An antibody at this site on a putative endonuclease from Pseudomonadota faces a mixed surface: helices, strands and the end of the chain, with hydrocarbon side chains lying among charged groups and exposed backbone. Covering hydrocarbon is generally favorable, but each polar group taken out of water needs a new partner. All effects on binding described here, like the structures, are computed predictions and have not been measured.

Target sequence: MTWLVYLLECADGSYYAGITNRLEHRLEAHNSGEGARYTRSRRPVTVIATQTHSDRSEASKAEARLKRLPRSQKRAFFET

Starting antibody Fv: VH: QVQLQESGPGLVKPSETLSLTCTVSGFSITSYNLHWVRQAPGKGLEWLGVINLLGLTGYNTPFTSRLTISVDTSKNQFSLKLSSVTAADTAVYYCARGPRFTFDHWGQGTLVTVSS VL: EIVLTQSPDFQSVTPKEKVTITCRASQSVYKNLHWYQQKPDQSPKLLIKHASTLESGIPSRFSGSGSGTDFTLTINSLEAEDAATYYCQQSLQSPYTFGQGTKLEIK

Here is the predicted structure of the unmutated complex.
């Protein structure tokens, strides 16, 4: 089972990072206001990058690294 | 304004290393992701790789063992080295910059021929 | 790796007519799909970004639509200068990939 680290761009231009094994469902949840508190007030959100990982544990480690990056460096994370 | 310009030898012998430099002006190379793209004669565009604003590289799968992209911030230049070339590496090589991975500015391209 | 398949490969077109080019992605790229024009012996030029946003300086006769896996580039009144090869490109996931190209020629 593959897991994704994903990056959203919110309506205010801010970024939100998460992990999922069902990106379409997760995106729908964000845009319906049931995804996360951060994105609820910043809808609509769009997917701008993804990165595939072999399992949830590896995706969670990658998400933690991504979340510590400043905004200007978050997109760069997805190139490696 | 914004300009990118490729330079380097137009002829490279098989098994040797293809080496190109892209000189940029009108922006700082530390502010953008910098890409190499090539196009074999009569063929489509092929993304080779990127060096991002953090100095990290990502390469297209067939090139991971042969391709090196590097940057020289003091000269506002970035470079491509492709080792062990064959005739299949004959192409026009473009440098490009890519905010949000859209290639909004391209160099003019330089033809590199791999031939004995 | 996300494969982009364009259709048609080649089209002979008449000036002032509407031209439609399609791009199909092997998996959803959401709106992370971009269009380029390449004239003979020139570098590619960005036309449309993020599926439907027209790049600054590009004539309004060009438009893009679609999301997910199916995308369309439209030229709404073809001009002779539009004879070129057109490429789609996805930016969702590395490695970044291009479609194989669609060549337009004037009749």
């Amino acid at each position: 089972m593959t897991w994704l680290v994903y990056l959203l761009e919110c309506a205010d231009g801010s970024y939100y990072a998460g992990i999922t094994n069902r990106l379409e469902h997760r995106l729908e949840a964000h845009n319906s206001g049931e995804g996360a508190r951060y994105t609820r007030s910043r809808r609509p959100v769009t997917v701008i990058a993804t990165q595939t990982h072999s399992d949830r544990s590896e995706a969670s480690k990658a998400e933690a690294r991504l979340k510590r990056l400043p905004r200007s460096q978050k997109r760069a994370f997805f190139e490696t | 304004q914004v300009q990118l310009q490729e330079s380097g030898p137009g002829l490279v012998k098989p098994s040797e290393t293809l080496s190109l430099t892209c000189t940029v002006s009108g922006f700082s190379i530390t502010s953008y992701n910098l890409h190499w793209v090539r196009q074999a004669p009569g063929k489509g565009l092929e993304w080779l790789g990127v060096i991002n604003l953090l100095g990290l590289t990502g390469y297209n799968t067939p090139f991971t063992s042969r391709l090196t992209i590097s940057v020289d911030t003091s000269k506002n230049q970035f470079s491509l080295k492709l080792s062990s070339v064959t005739a299949a590496d004959t192409a026009v090589y473009y440098c490009a910059r890519g905010p949000r991975f859209t290639f909004d500015h391209w160099g003019q391209g330089t033809l590199v021929t791999v031939s004995s | 790796e996300i494969v982009l398949t364009q259709s048609p490969d080649f089209q002979s077109v008449t000036p002032k007519e509407k031209v439609t080019i399609t791009c199909r992605a092997s998996q959803s790229v959401y709106k992370n799909l971009h269009w380029y024009q390449q004239k003979p012996d020139q570098s590619p030029k960005l036309l449309i970004k993020h599926a439907s946003t027209l790049e600054s300086g590009i004539p309004s006769r060009f438009s893009g639509s679609g999301s997910g896996t199916d995308f369309t580039l439209t030229i709404n009144s073809l001009e002779a200068e539009d004879a070129a090869t057109y490429y789609c490109q996805q930016s969702l996931q590395s490695p970044y990939t291009f479609g194989q190209g669609t060549k337009l020629e004037i009749k």

Antibody residues are labeled heavy or light, and are numbered sequentially along each chain rather than by an antibody scheme. Each trial modifies the reference, meaning the best design so far, and is compared with it.

Trial 1 makes the change heavy N33M in CDR-H1, where asparagine lies against target E79 and hydrogen-bonds to it. Predicted affinity falls, and the starting design remains the reference. Methionine rests on target R75 and A76 instead. Its side chain cannot donate a hydrogen bond to the carboxylate, which probably explains the loss, even though light Y96 picks up a bond to target E79.

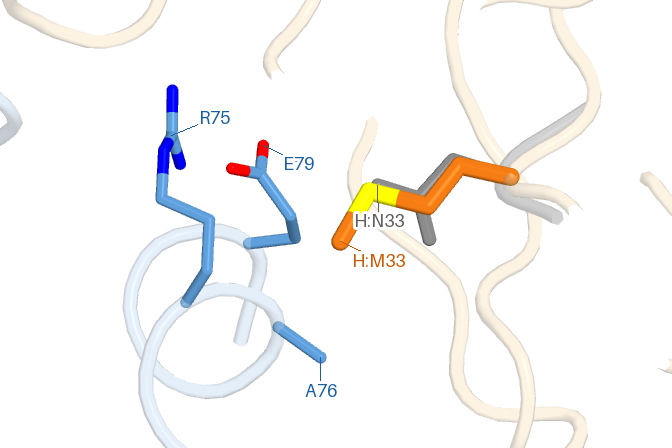
Heavy N33M beside target R75, A76 and E79, with the old side chain in gray, the new one in orange and target residues in blue. Here and below, any dashes link polar atoms that lie close in one sampled model; some don't hold up in repeat predictions, and the text doesn't count them.

Trial 2 combines heavy T57I in CDR-H2 with heavy R100Y in CDR-H3. The threonine only grazes target T80, while the arginine forms a salt bridge with target E9 and lies against target R75, with a backbone hydrogen bond there too. This variant is a better predicted binder, and both changes enter the reference. Isoleucine remains peripheral, tyrosine keeps the packing against target R75, and heavy N52 gains a hydrogen bond to the backbone of target E79. Relieving repulsion between the arginines may outweigh losing the salt bridge, but neither change can be credited alone.

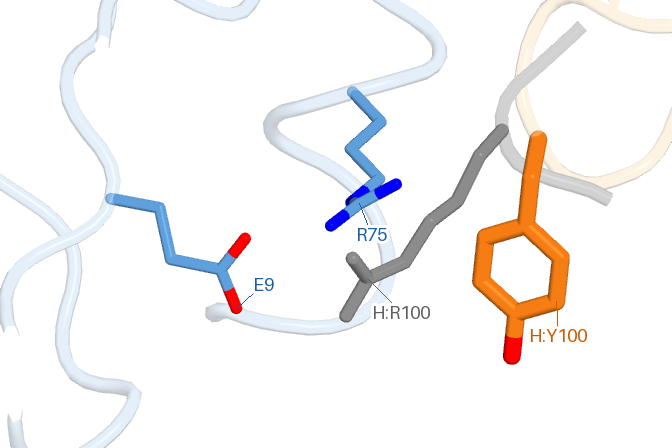
Heavy R100Y with target E9 and R75.

In trial 3, heavy G58M gives a side chain to a CDR-H2 glycine that just reaches target T80. Predicted affinity decreases sharply, so glycine stays. Methionine packs against that threonine, but heavy V50 and light S94 lose their contacts with it, and heavy N52 loses its bond to the backbone of target E79. The added bulk seems to displace the target's tail.

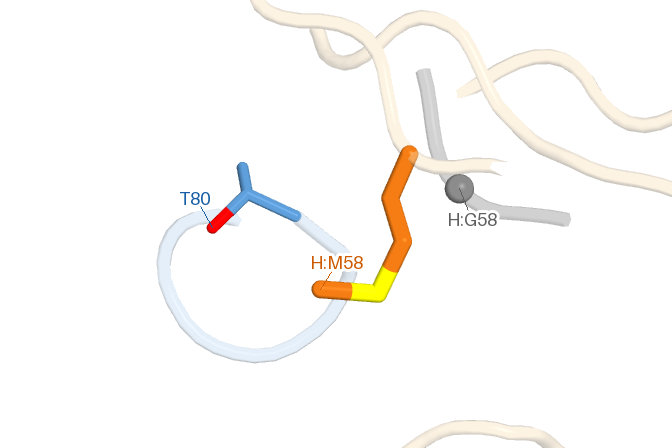
Heavy G58M with target T80.

Trial 4 pairs heavy L56T in CDR-H2 with light Q93K in CDR-L3. The leucine rests on target T80, and the glutamine hydrogen-bonds to target T50 and T52. Predicted affinity is lower, and neither change is kept. Threonine still contacts target T80, whereas lysine loses the hydrogen bonds and only brushes target T50. The cost could come from the smaller nonpolar surface at heavy 56, from the lysine, or from both.

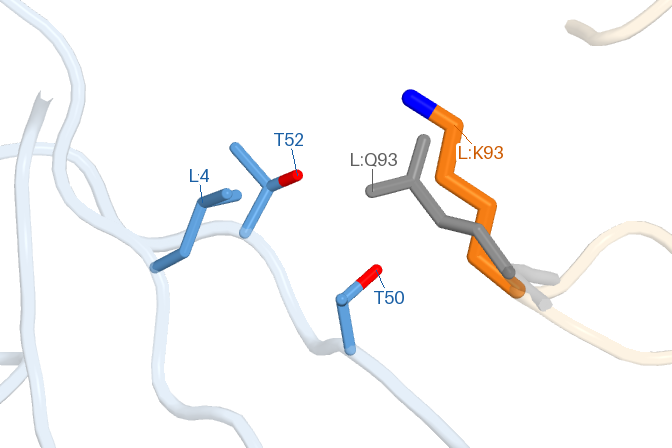
Light Q93K with target L4, T50 and T52.

Trial 5, light Y30Q, replaces a CDR-L1 tyrosine lying across target L23, E24, L27 and V47. The result is a far poorer predicted binder and is set aside. Of that patch, glutamine reaches only target V47. A broad aromatic ring probably covers this largely hydrophobic surface in a way that a slender polar side chain cannot.

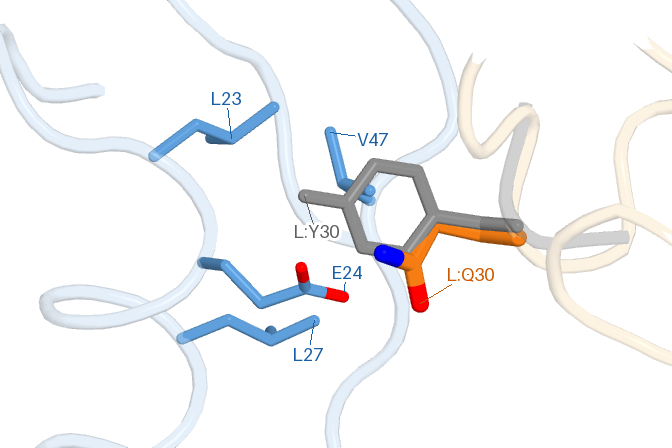
Light Y30Q with target L23, E24, L27 and V47.

Trial 6 tests heavy N33S, at the asparagine that both touches and hydrogen-bonds to target E79. Predicted affinity rises, and serine joins the reference. The hydrogen bond survives with less packing, although heavy F101 loses a backbone hydrogen bond to the same glutamate. Taken with the methionine result, this suggests that a donor matters here and that a compact one fits more easily.

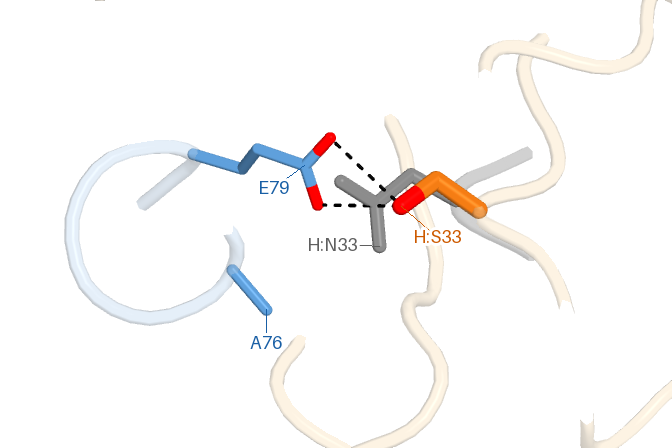
Heavy N33S with target A76 and E79.

In trial 7, light Y96R replaces a CDR-L3 ring that sits against target E79. Predicted affinity is essentially unchanged, so the reference stands. Arginine makes only glancing contact with target F78 and E79, and light Q93 loses its bond to target T52. No salt bridge appears, a reminder that nearby opposite charges need not pair. The contacts do not explain why the lost packing costs so little.

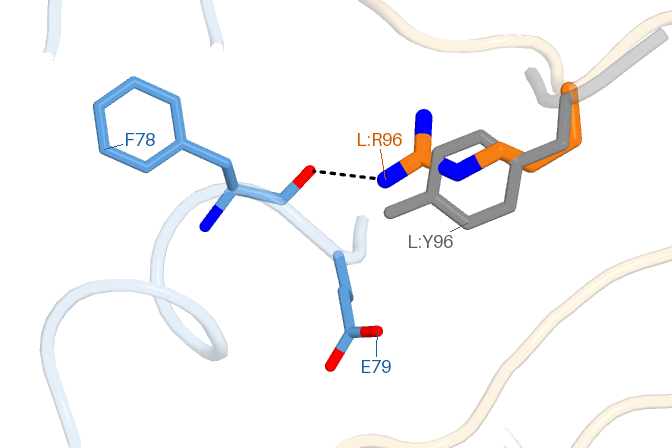
Light Y96R with target F78 and E79.

Trial 8 makes light Q93L, at the glutamine bonded to target T50 and T52. Predicted affinity holds about level, and glutamine is retained. Leucine merely skims target T50, Q51 and T52, while heavy L54, heavy F101 and light L92 gain contacts. Those gains may compensate, or the glutamine's bonds may be worth little more than bonds to water. Losing them therefore seems insufficient to explain trial 4.

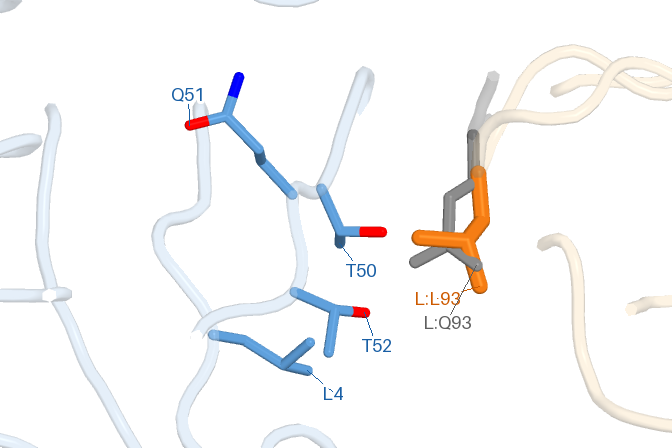
Light Q93L with target L4, T50, Q51 and T52.

Trial 9 brings together heavy V50R in CDR-H2 and light S91W in CDR-L3. The valine packs against target E79, and the serine scarcely meets target I48. Predicted affinity falls steeply, and both changes are dropped. Arginine contacts target E79 and T80 and bonds to the glutamate's backbone, tryptophan grazes target E79, and heavy F101 loses contact with target A49. Crowding is plausible, since both side chains grow considerably, but their effects cannot be separated.

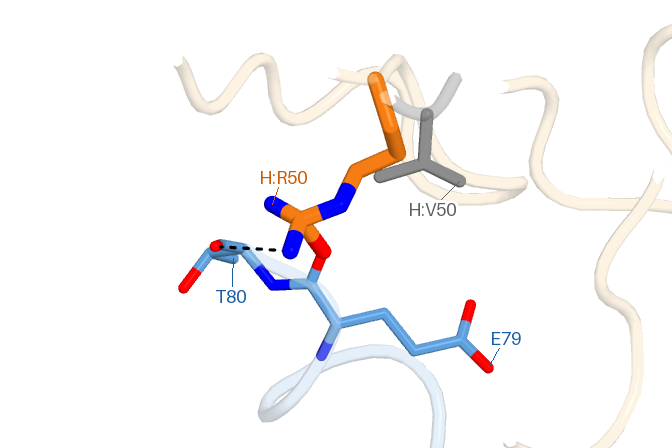
Heavy V50R with target E79 and T80.

Trial 10, heavy G58E, returns to the glycine at the edge of target T80. Predicted affinity is much lower, leaving the reference as it is. Glutamate packs against the threonine with no contacts lost elsewhere, so the contacts alone offer no explanation. Since neutral methionine also costs heavily, the position may need glycine's small size or its unusual backbone freedom.

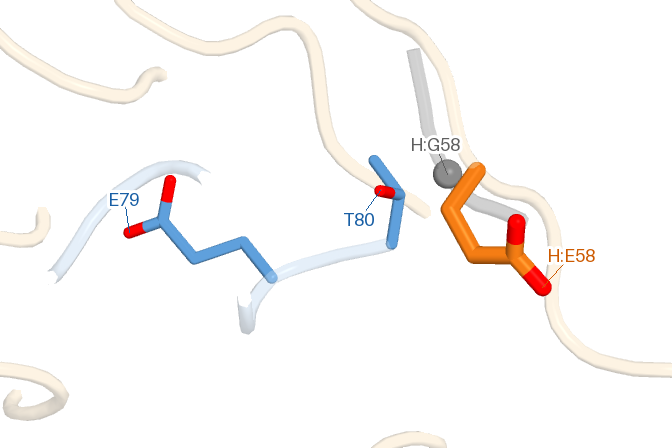
Heavy G58E with target E79 and T80.

Trial 11 introduces heavy L53K in CDR-H2, where leucine leans on target Q73 and A76. The variant is about as good a predicted binder as the reference and is not adopted. Lysine keeps the contact with target A76 and exchanges the other for a hydrogen bond to the backbone of target S72. Its hydrocarbon stem probably substitutes for part of the leucine.

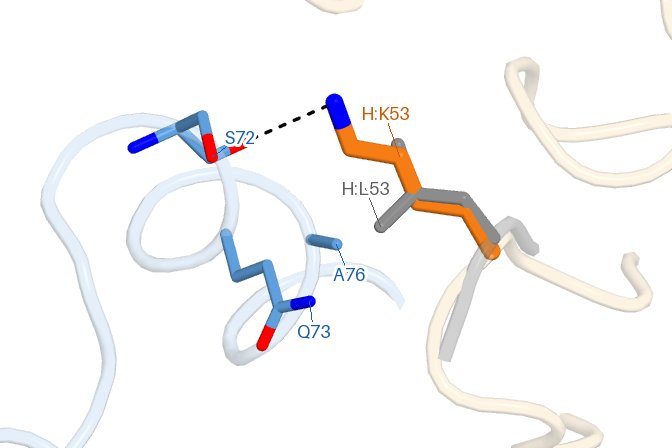
Heavy L53K with target S72, Q73 and A76.

In trial 12, heavy G98T replaces a CDR-H3 glycine that hardly contacts target E79. Predicted affinity increases, making this the new reference. Threonine hydrogen-bonds to that glutamate, and heavy S33 now packs against it. Heavy L54 also reaches target F77, and heavy Y100 bonds to target E9. The likeliest benefit is a hydroxyl partner for a carboxylate that binding partly shields from water.

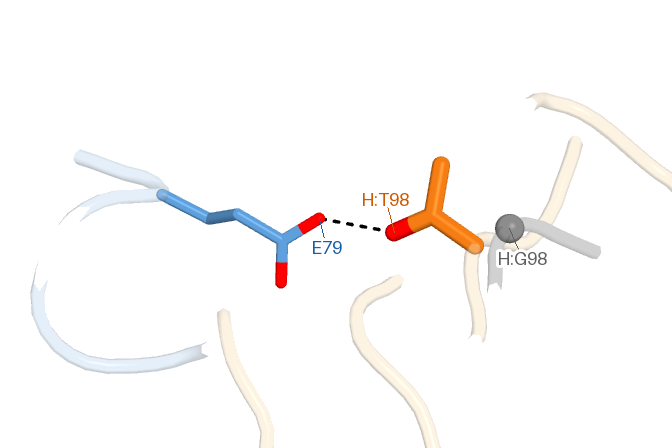
Heavy G98T with target E79.

Trial 13 is light L92H in CDR-L3. The leucine covers target A49 and T50, and its backbone hydrogen-bonds to that of the threonine. Predicted affinity decreases, so leucine stays. Histidine preserves the backbone pairing and adds hydrogen bonding to target T50, but leaves target A49, while heavy N52 loses packing against target A76 and heavy Y100 its bond to target E9. The extra polar contacts apparently do not repay the lost nonpolar fit.

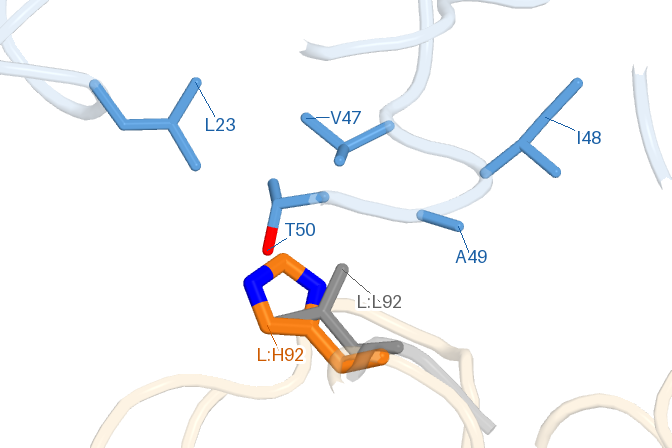
Light L92H with target L23, V47, I48, A49 and T50.

Trial 14 tests heavy L53P, at the leucine touching target Q73 and A76. Predicted affinity barely moves, and the reference keeps leucine. Proline contacts only the alanine, and heavy N52 stops packing against target E79. As with lysine, contact between this position and target Q73 appears dispensable.

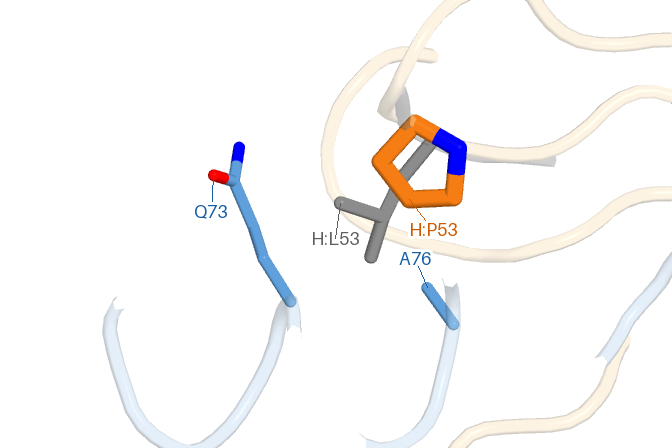
Heavy L53P with target Q73 and A76.

Trial 15 makes heavy S33D, replacing the serine that touches and hydrogen-bonds to target E79. This is a poorer predicted binder and is not carried forward. Aspartate lies against target A76 and E79 without the hydrogen bond, and heavy N52 loses its hold on the glutamate as well. Exchanging a donor for a negative charge beside another carboxylate probably accounts for the decline.

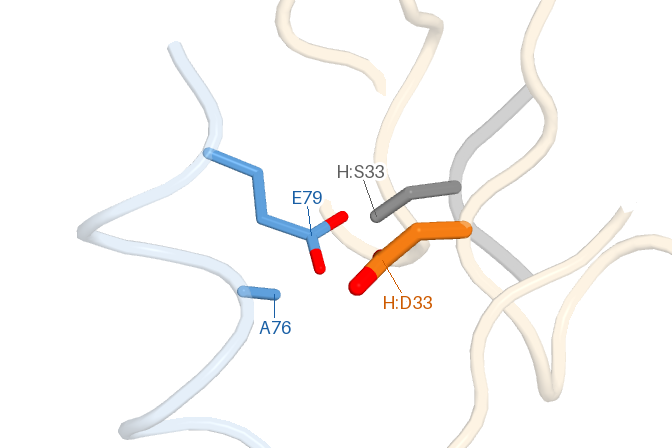
Heavy S33D with target A76 and E79.

The best design overall is the one from trial 12, carrying heavy N33S, T57I, G98T and R100Y with the light chain unaltered. It is a far better predicted binder than the start, and its interface is modelled with confidence.

Final sequences: VH: QVQLQESGPGLVKPSETLSLTCTVSGFSITSYSLHWVRQAPGKGLEWLGVINLLGLIGYNTPFTSRLTISVDTSKNQFSLKLSSVTAADTAVYYCARTPYFTFDHWGQGTLVTVSS VL: EIVLTQSPDFQSVTPKEKVTITCRASQSVYKNLHWYQQKPDQSPKLLIKHASTLESGIPSRFSGSGSGTDFTLTINSLEAEDAATYYCQQSLQSPYTFGQGTKLEIK

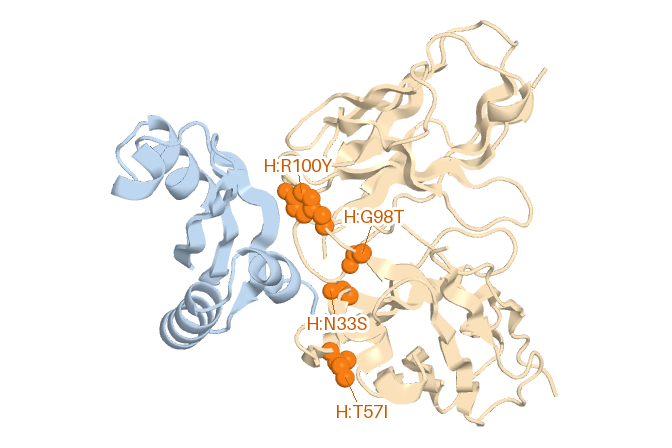
The whole final complex, with the target in pale blue, the antibody in pale orange and side chains that differ from the start as orange spheres.

The predictions favor a binder that meets target E79 with small, neutral hydrogen-bond donors: serine at heavy 33 and threonine at heavy 98, with heavy N52 bonding to the nearby target backbone. They also favor an aromatic ring at light 30 over target L23, L27 and V47, and a nonpolar side chain at light 92 over target A49 and T50. Heavy Y100 and F101 lie against target R75, where an uncharged ring looks preferable to arginine, though that evidence comes from a paired change. Heavy 53, light 93 and light 96 tolerate the single changes tried.

The predictions argue against methionine or an acid at heavy 33, against polar replacements at light 30 and light 92, and against enlarging heavy 50 and light 91 together. At heavy 58, beside the end of the target chain, they strongly favor keeping glycine over adding a long side chain.